The target was a Bola-like protein from Saccharomycetales: MIQLARVSLRSYIRAPSKMLGTRFYSMTPEETLIQEKLVKALQPERLQVMDISGGCGSMFAIDITSAKFKGLSIVKQHKLVNEILKEDIQKWHGLQLRTKAN

The starting binder was a nanobody (VHH) of 123 residues: EVQLVESGGGVVQPGGSLRLSCAASGFTGPIYSSYWYRQAAGIERELIASITSGGSTDYVDSVKGRFTISRDNSENTMYLQMNSLRAEDTGLYYCASEEEGEEGGEPYYTLYWGQGTLVTVSS

The two are predicted to dock like this:
């Protein structure tokens, strides 16, 4: 459970979504932009992006599965995501990540 | 609330040294990996050093041999020792740390950043 690690014990990531190509009509513009960048760069099999700061745009959760992570240590997977989003994360307080190769 | 606070920046002449500190508070889980980034004016943030909980370090080529990242887990503090400073090292230096968590037996990581401390290298 995500909430084991943080603050309020609330779970931010629940049902995984195998949502490559799926439209999230209720996503914020910021969530949509982040999703588009990650899809373009990593062609993920699964991706979920959520503003977890109550809509303030200061903290995001990303759950991403991509074959592009194969052969990379967890730190290198995180570095890759951070590089892709380097302009966006300048505005953020934090980023919650789950990365998987498969 | 998780907070990371950098300190130790300042003005120094080329060839000089500075030691940056990053004090972490508010973490409820273990710190997995920690990082130093820097950002020169008008340029995007650059990752320059990382350290894992196991002590494994990595550096970008431009700082290898001059900069050393370290951490003191007993005080939740990370350091960047910067030696042989050059004008091109001028910039705003940010620390970042990952808090490890777990969901359904699978790890997840939350990365937080500080506000930065300014390093100016000028003759």
């Amino acid at each position: 459970m995500i909430q084991l690690a943080r603050v309020s014990l609330r779970s931010y990531i629940r049902a995984p979504s195998k949502m490559l190509g799926t439209r999230f009509y209720s996503m914020t513009p910021e969530e949509t932009l982040i999703q588009e960048k990650l899809v373009k760069a990593l062609q993920p099999e699964r991706l979920q992006v959520m503003d977890i700061s109550g809509g303030c745009g200061s903290m995001f959760a990303i759950d991403i599965t991509s074959a592009k992570f194969k052969g990379l240590s967890i730190v290198k997977q995180h570095k890759l995501v951070n590089e892709i989003l380097k302009e966006d994360i300048q505005k953020w307080h934090g980023l919650q990540l789950r990365t998987k190769a498969n | 609330e998780v907070q990371l606070v950098e300190s130790g920046g300042g003005v120094v002449q080329p060839g000089g040294s500075l030691r940056l500190s990053c004090a972490a508070s508010g973490f409820t889980g273990p710190i997995y990996s920690s990082y130093w980034y820097r950002q020169a004016a008008g340029i995007e943030r650059e990752l320059i050093a990382s350290i894992t909980s196991g002590g494994s370090t990595d550096y970008v080529d431009s700082v290898k041999g001059r900069f050393t990242i370290s951490r003191d887990n007993s005080e939740n503090t990370m350091y960047l020792q910067m030696n042989s400073l050059r004008a091109e090292d001028t910039g705003l230096y940010y620390c970042a740390s990952e808090e490890e968590g777990e969901e359904g037996g699978e790890p997840y990581y939350t990365l937080y950043w500080g506000q930065g401390t300014l390093v100016t290298v000028s003759s």

The site combined a helical face of the target, including Ile74, Val75, His78 and Lys79, with a neighbouring strand running from Gly94 to Lys100. The nanobody's first two binding loops, CDR1 and CDR2, met the helical face along with part of its framework. The third loop, CDR3, lay beside the strand, where binder Tyr109 and Leu111 made backbone hydrogen bonds to target Leu97 and Leu95. Residues are numbered sequentially along each chain, not by an antibody scheme.

All structures were computed rather than measured, so every effect on binding should be read as a prediction. Each trial was built on, and compared with, the working design, meaning the best variant up to that point.

The first trial, P107S, replaced a CDR3 proline that only grazed target Arg98. Computed binding was essentially unchanged, and the mutation was not kept. Serine made the same marginal contact, which suggested that the loop did not depend on the rigidity of proline here.

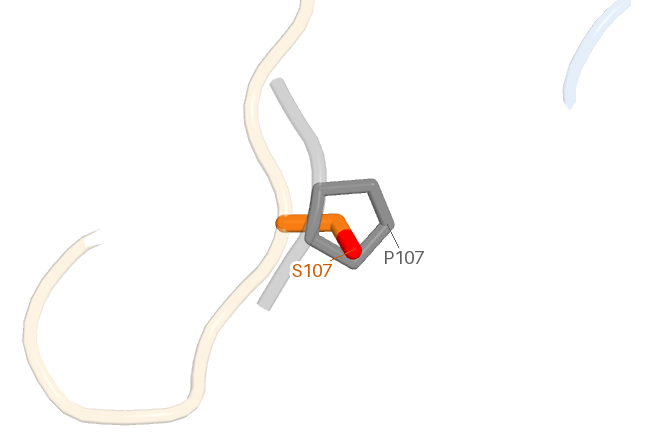
P107S is shown with no target residue near enough to draw; in the close-ups, the old side chain is gray, the new one orange and target residues blue. In every panel, a dashed line is a polar contact in that particular model; a bond that most other predictions lack is treated as absent in the text.

Trial 2 combined two CDR3 mutations, E98Q+Y108D. Binder Glu98 had rested against target His78 and hydrogen-bonded to it, while Tyr108 had lain against target Gln96. The pair was predicted to destabilize the complex severely and was discarded. No reliable binding geometry emerged. Either the lost charge at position 98 or the exchange of a ring for a short acid at 108 could have been responsible.

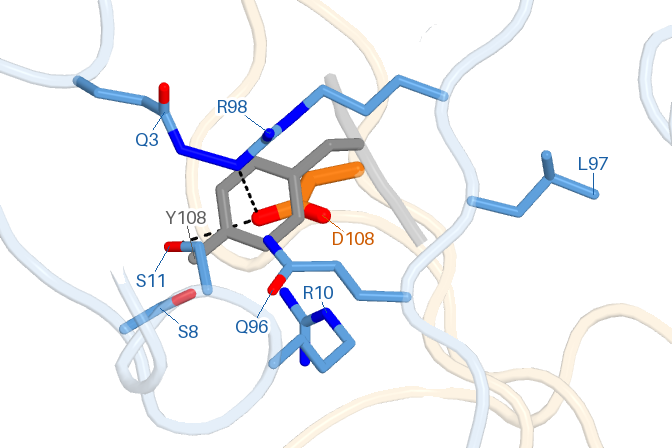
Y108D is shown among target residues including Gln96, Leu97 and Arg98.

In trial 3, Y32E+T110V altered a CDR1 tyrosine that covered target Ile74 and Val75 and a CDR3 threonine that touched target Gln96. Computed binding went down sharply, and neither mutation was kept. The variant could not be placed with confidence. A carboxylate facing two nonpolar side chains was a plausible cause, although the trial did not separate the mutations.

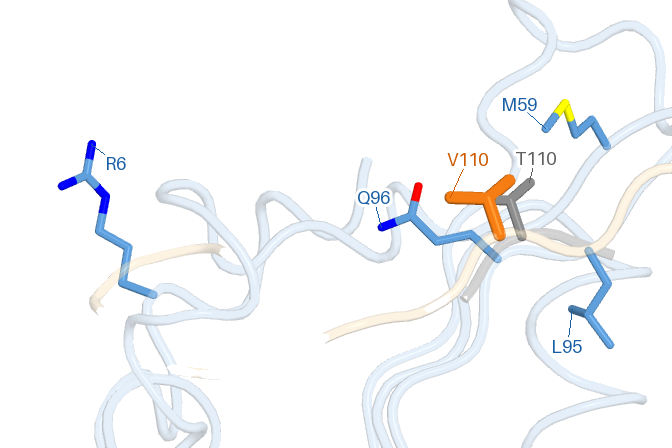
T110V is shown with target Arg6, Met59, Leu95 and Gln96.

Trial 4, D58N, neutralized a CDR2 aspartate that formed a salt bridge with target Lys79. The predicted effect was negative, so aspartate stayed. The new contacts were uncertain, but because asparagine has nearly the shape of aspartate, the result pointed to charge as the useful property.

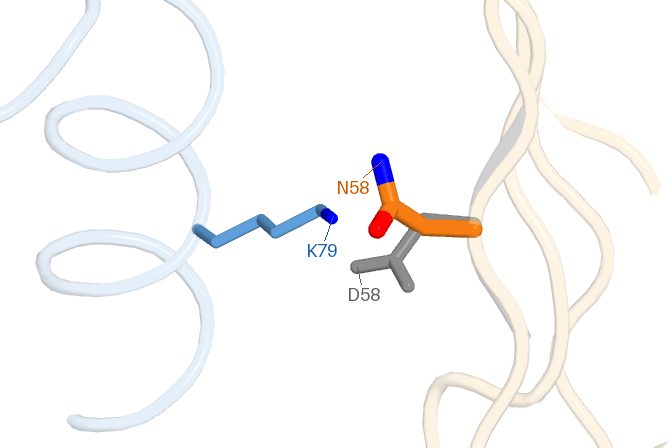
D58N is shown beside target Lys79.

Trial 5 made the mutation T28I at a CDR1 position with no consistent target contact. The predicted effect was neutral, and threonine was retained. Isoleucine found no lasting partner either, so its extra nonpolar surface apparently went unused.

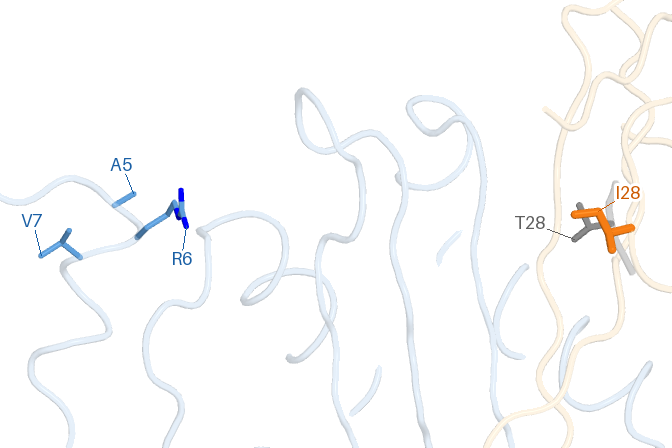
T28I is shown near target Ala5, Arg6 and Val7.

Trial 6, Y35I+D58I, changed two binder residues around target Lys79: Tyr35 of CDR1, which leaned on it, and Asp58, which paired with its charge. The variant was predicted to bind much more weakly and was dropped. Its position on the target was unresolved. An aromatic ring can shelter the hydrocarbon stem of a lysine while an acid balances its tip, and the isoleucines probably could not reproduce that arrangement.

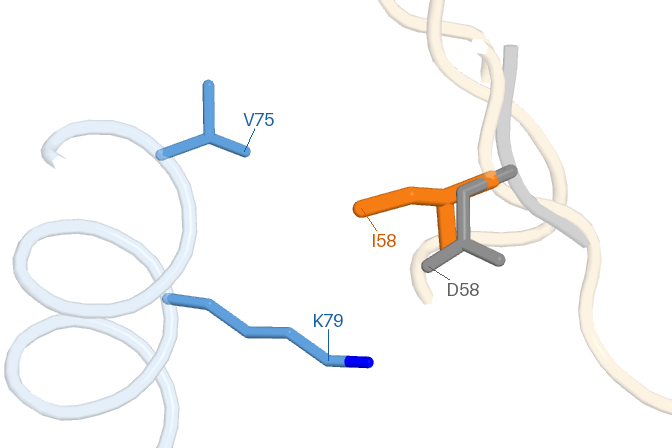
D58I is shown with target Val75 and Lys79.

In trial 7, Y109W enlarged a CDR3 ring that sat against target Ile74 and His78, on a residue whose backbone bonded to target Leu97. Computed binding held about level, and tyrosine remained. Tryptophan preserved all these contacts, suggesting that the site had room for a larger aromatic group but gained little from it.

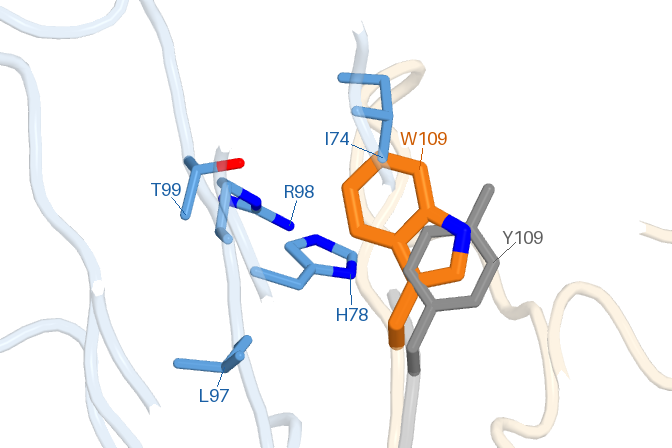
Y109W is shown among target residues including Ile74, His78 and Leu97.

Trial 8 introduced D58E+G101R. Binder Asp58 had been paired with target Lys79, whereas Gly101 in CDR3 had no regular contact. The combination was predicted to stabilize the complex and became the working design. Glu58 formed salt bridges with both Lys76 and Lys79 of the target, while Arg101 acquired no steady partner. Glutamate carries the same charge as aspartate on a side chain one methylene longer, making reach a likely explanation, although a contribution from Arg101 could not be excluded.

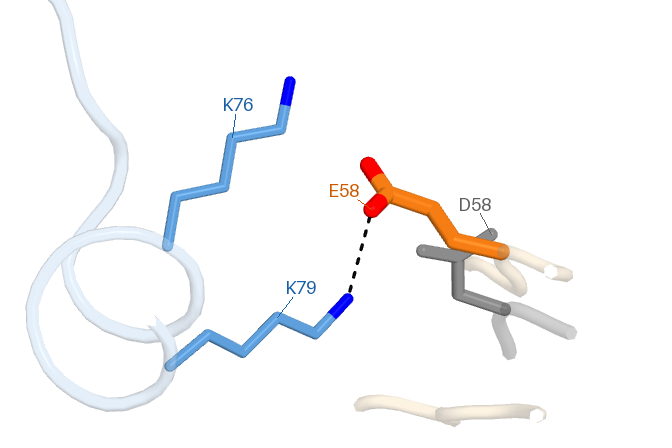
D58E is shown with target Lys76 and Lys79.

Trial 9, T110I, replaced the binder threonine beside target Gln96. Computed binding scarcely moved, and the mutation was left out. Isoleucine still touched Gln96. Elsewhere, binder Tyr32 regained a contact with target Ile74, and binder Tyr112 lost one with target Met59. The threonine hydroxyl seemed dispensable, at least when another beta-branched residue took its place.

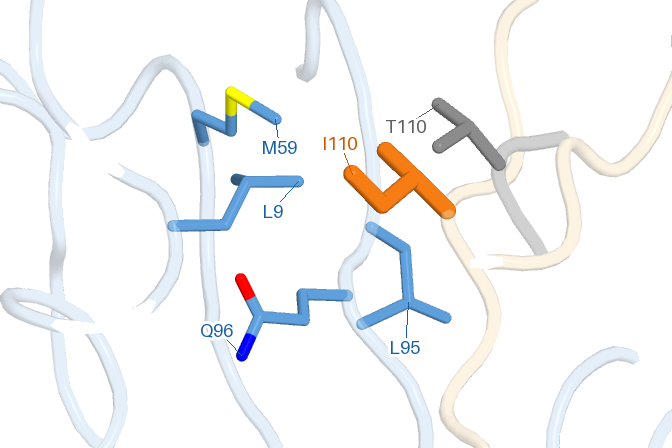
T110I is shown with target Leu9, Met59, Leu95 and Gln96.

Trial 10, Y109R, put arginine in place of the binder ring that met target Ile74 and His78. The predicted effect was strongly negative, and the working design stood. The model gave no dependable picture of the new interface. A flexible, charged side chain was presumably a poor substitute for the broad surface that tyrosine and tryptophan both supplied.

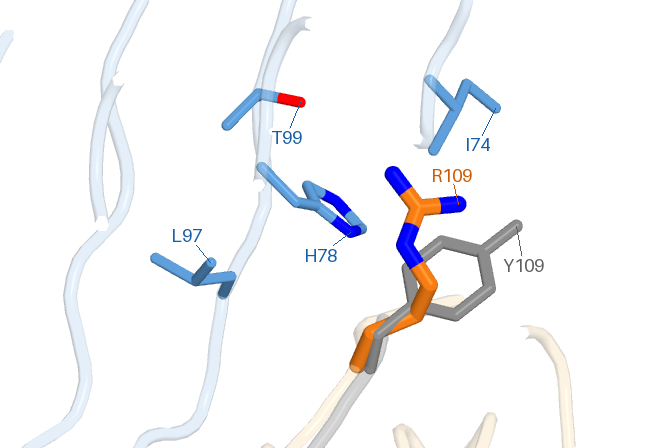
Y109R is laid onto the earlier design's pose, with target Ile74, His78, Leu97 and Thr99.

In trial 11, Y112Q changed a CDR3 tyrosine that, in the working design, rested on target Met59 and His93. Computed binding went down, and the mutation was rejected. Glutamine only brushed target Met59, His93 and Gly94. Binder Tyr32 picked up target Ile74, and binder Pro107 gained a backbone hydrogen bond to target Arg98, but these apparently did not repay the loss of the ring.

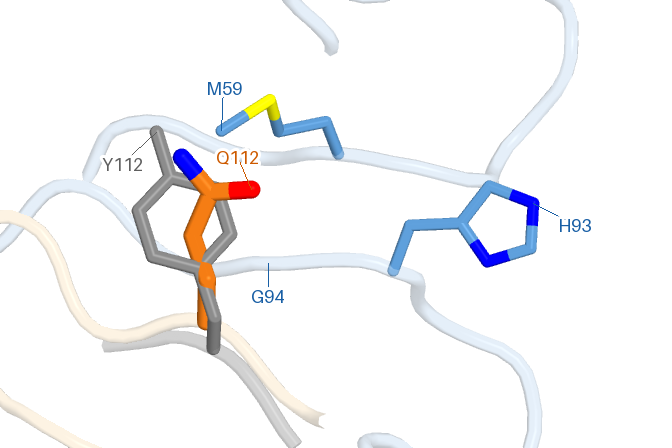
Y112Q is shown with target Met59, His93 and Gly94.

Trial 12, Y108R, replaced a binder tyrosine that now lay across target Gln96 and Arg98. This variant was predicted to bind more weakly and was set aside. The new arginine kept contact with Gln96 and hydrogen-bonded to it, and binder Gln39 gained a hydrogen bond to target Gln90. However, the mutation also brought a positive charge close to target Arg98, and that repulsion may have outweighed the added bonds.

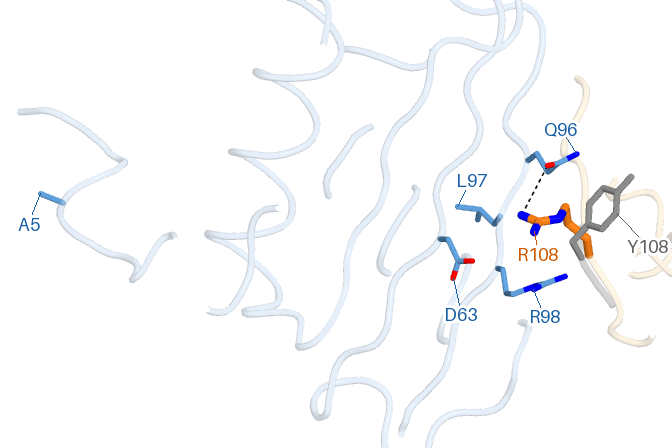
Y108R is shown among target residues including Asp63, Gln96 and Arg98.

Trial 13, Y112T, returned to the binder ring over target Met59 and His93. It was predicted to destabilize the complex and was not adopted. Threonine retained only a glancing contact with His93, although binder Gln39 again bonded to target Gln90. Together with the glutamine result, this implied that smaller polar residues could not cover the patch.

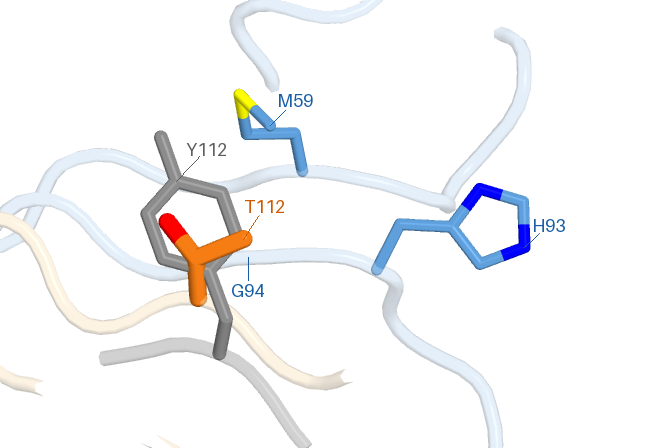
Y112T is shown with target Met59, His93 and Gly94.

In trial 14, Y108H exchanged the binder tyrosine on target Gln96 and Arg98 for another aromatic residue. Computed binding fell steeply, so tyrosine was kept. No trustworthy arrangement of the complex was obtained. The smaller, more polar ring may have covered the strand less well, but the contacts did not explain why histidine fared worse than arginine.

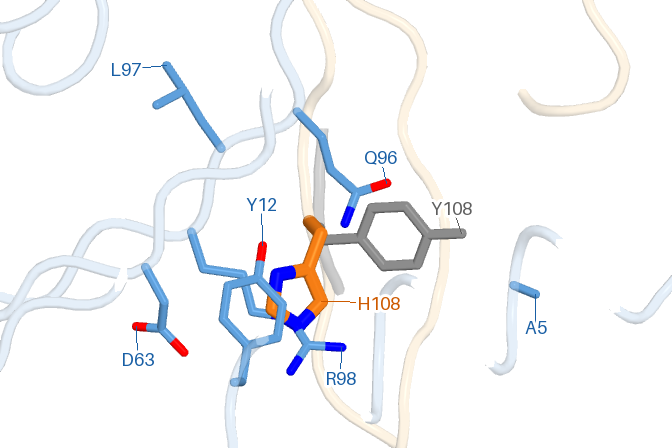
Y108H is laid onto the earlier design's pose, with target residues including Asp63, Gln96 and Arg98.

Trial 15, Y109L, substituted leucine for the binder tyrosine against target Ile74 and His78. The variant was predicted to bind far more weakly and was discarded. Its contacts could not be assigned reliably. Since tryptophan had been tolerated while arginine and leucine had not, the position seemed to need a large, flat ring, with hydrophobicity alone being insufficient.

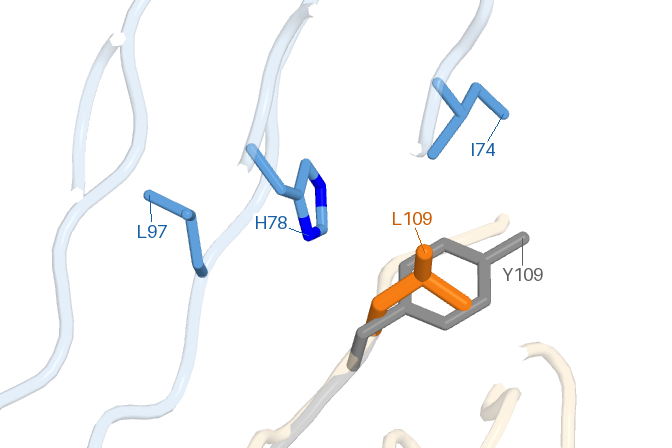
Y109L is shown with target Ile74, His78 and Leu97.

Trial 16 introduced S50Q+T110L. Ser50 in CDR2 had hydrogen-bonded to target Lys79, and binder Thr110 had touched target Gln96. The predicted effect was large and negative, and both mutations were dropped. The binding geometry was left in doubt. Glutamine might have crowded the lysine, or leucine, lacking the beta branch of threonine and isoleucine, might have suited the extended backbone less well.

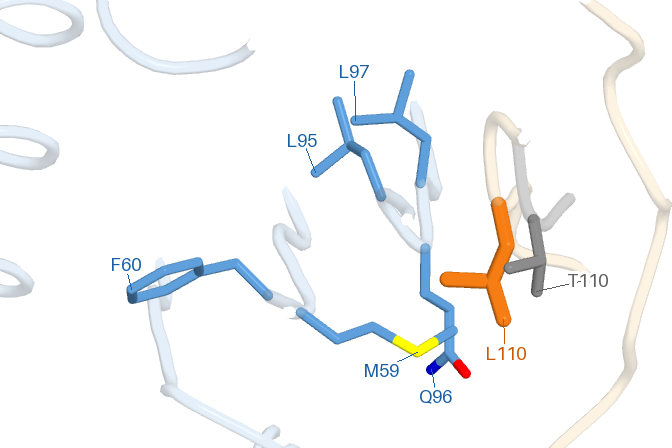
T110L is laid onto the earlier design's pose, with target residues including Met59, Leu95 and Gln96.

Trial 17 applied E98Q alone to the binder glutamate that hydrogen-bonded to target His78. The mutation was predicted to destabilize the complex greatly and was rejected. No well-defined interface remained to inspect. Glutamine matches glutamate in size and can still form hydrogen bonds, so the charged carboxylate was probably what suited the histidine. This mutation might also have accounted for trial 2, leaving the effect of Y108D unknown.

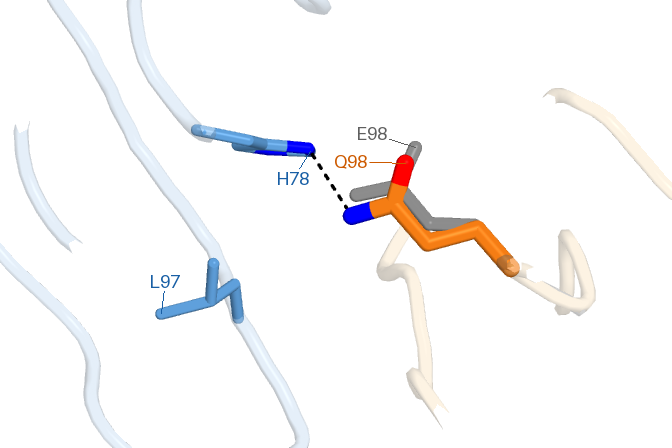
E98Q is shown with target His78 and Leu97.

In trial 18, Y32F removed the hydroxyl from the CDR1 tyrosine, whose steady contact in the working design was target Val75. Computed binding went up, and the mutation was carried forward. Phenylalanine lay against both Ile74 and Val75, and binder Glu44 regained contact with target Glu87. Without a polar tip to keep hydrated, the ring probably settled more easily on the nonpolar patch, a reading consistent with the loss in the trial that included Y32E.

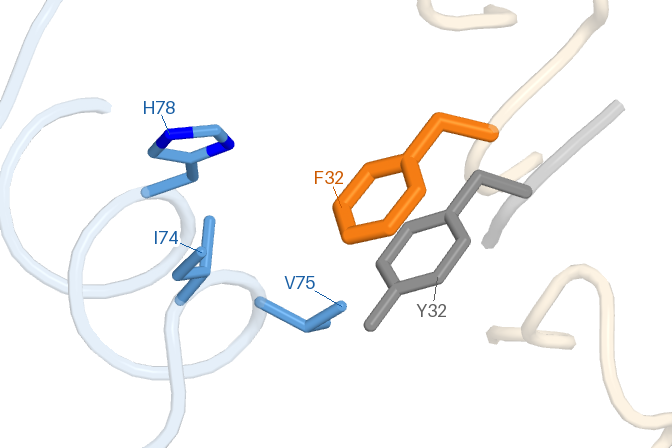
Y32F is shown with target Ile74, Val75 and His78.

Trial 19, S33V, changed the adjacent CDR1 serine, which only just reached target Val75. The variant was predicted to bind more tightly and became the working design. The new valine sat firmly against Val75. Replacing a small polar group with a branched hydrocarbon likely extended the hydrophobic contact made by binder Phe32.

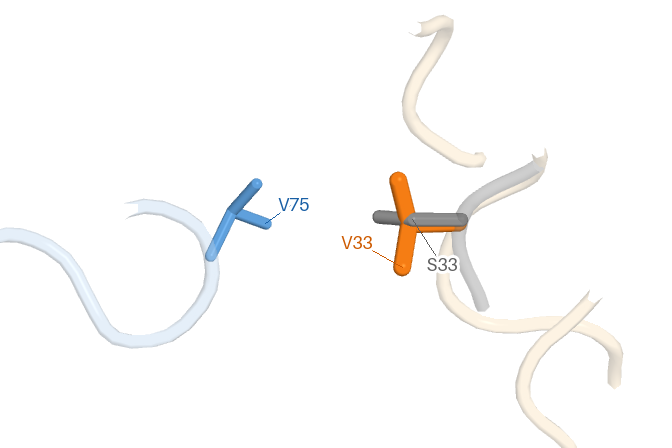
S33V is shown beside target Val75.

The best design overall carried Y32F+S33V+D58E+G101R: EVQLVESGGGVVQPGGSLRLSCAASGFTGPIFVSYWYRQAAGIERELIASITSGGSTEYVDSVKGRFTISRDNSENTMYLQMNSLRAEDTGLYYCASEEEREEGGEPYYTLYWGQGTLVTVSS

It was predicted to bind far more tightly than the starting nanobody, although its interface was modelled with only moderate confidence.

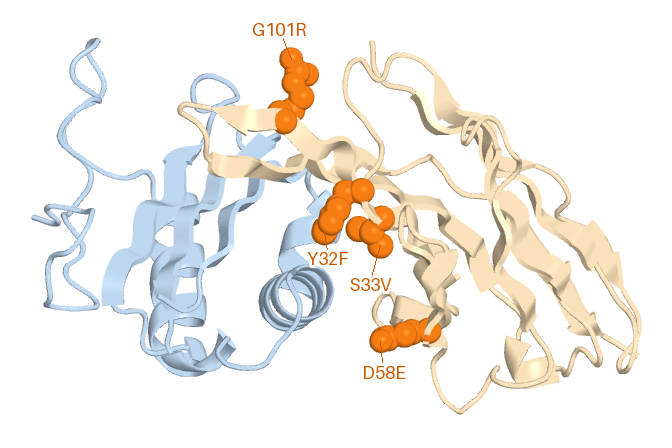
The whole final complex is shown with the target in pale blue, the binder in pale orange and the side chains that differ from the start as orange spheres.

On the helical face of this target, the predictions favored nonpolar residues at binder positions 32 and 33, with phenylalanine covering target Ile74 and Val75 and valine adding to the contact with Val75. They also favored acids at binder position 98, facing target His78, and at position 58, where glutamate reached both Lys76 and Lys79 of the target. Binder Tyr35 and Ser50 helped surround Lys79, though they, like position 101, were never changed alone.

Along the target strand, the predictions favored a CDR3 that paired backbone to backbone and presented large aromatic side chains. These were tyrosine at 108 for target Gln96 and Arg98, tyrosine or tryptophan at 109 reaching across to target Ile74 and His78, and tyrosine at 112 for target Met59. Binder positions 28, 107 and 110 each tolerated a substitution without benefit. The changes to avoid, on this computed evidence, were neutralizing either acid, placing a positive charge at binder position 108 beside target Arg98, and trading those CDR3 rings for smaller or nonaromatic side chains.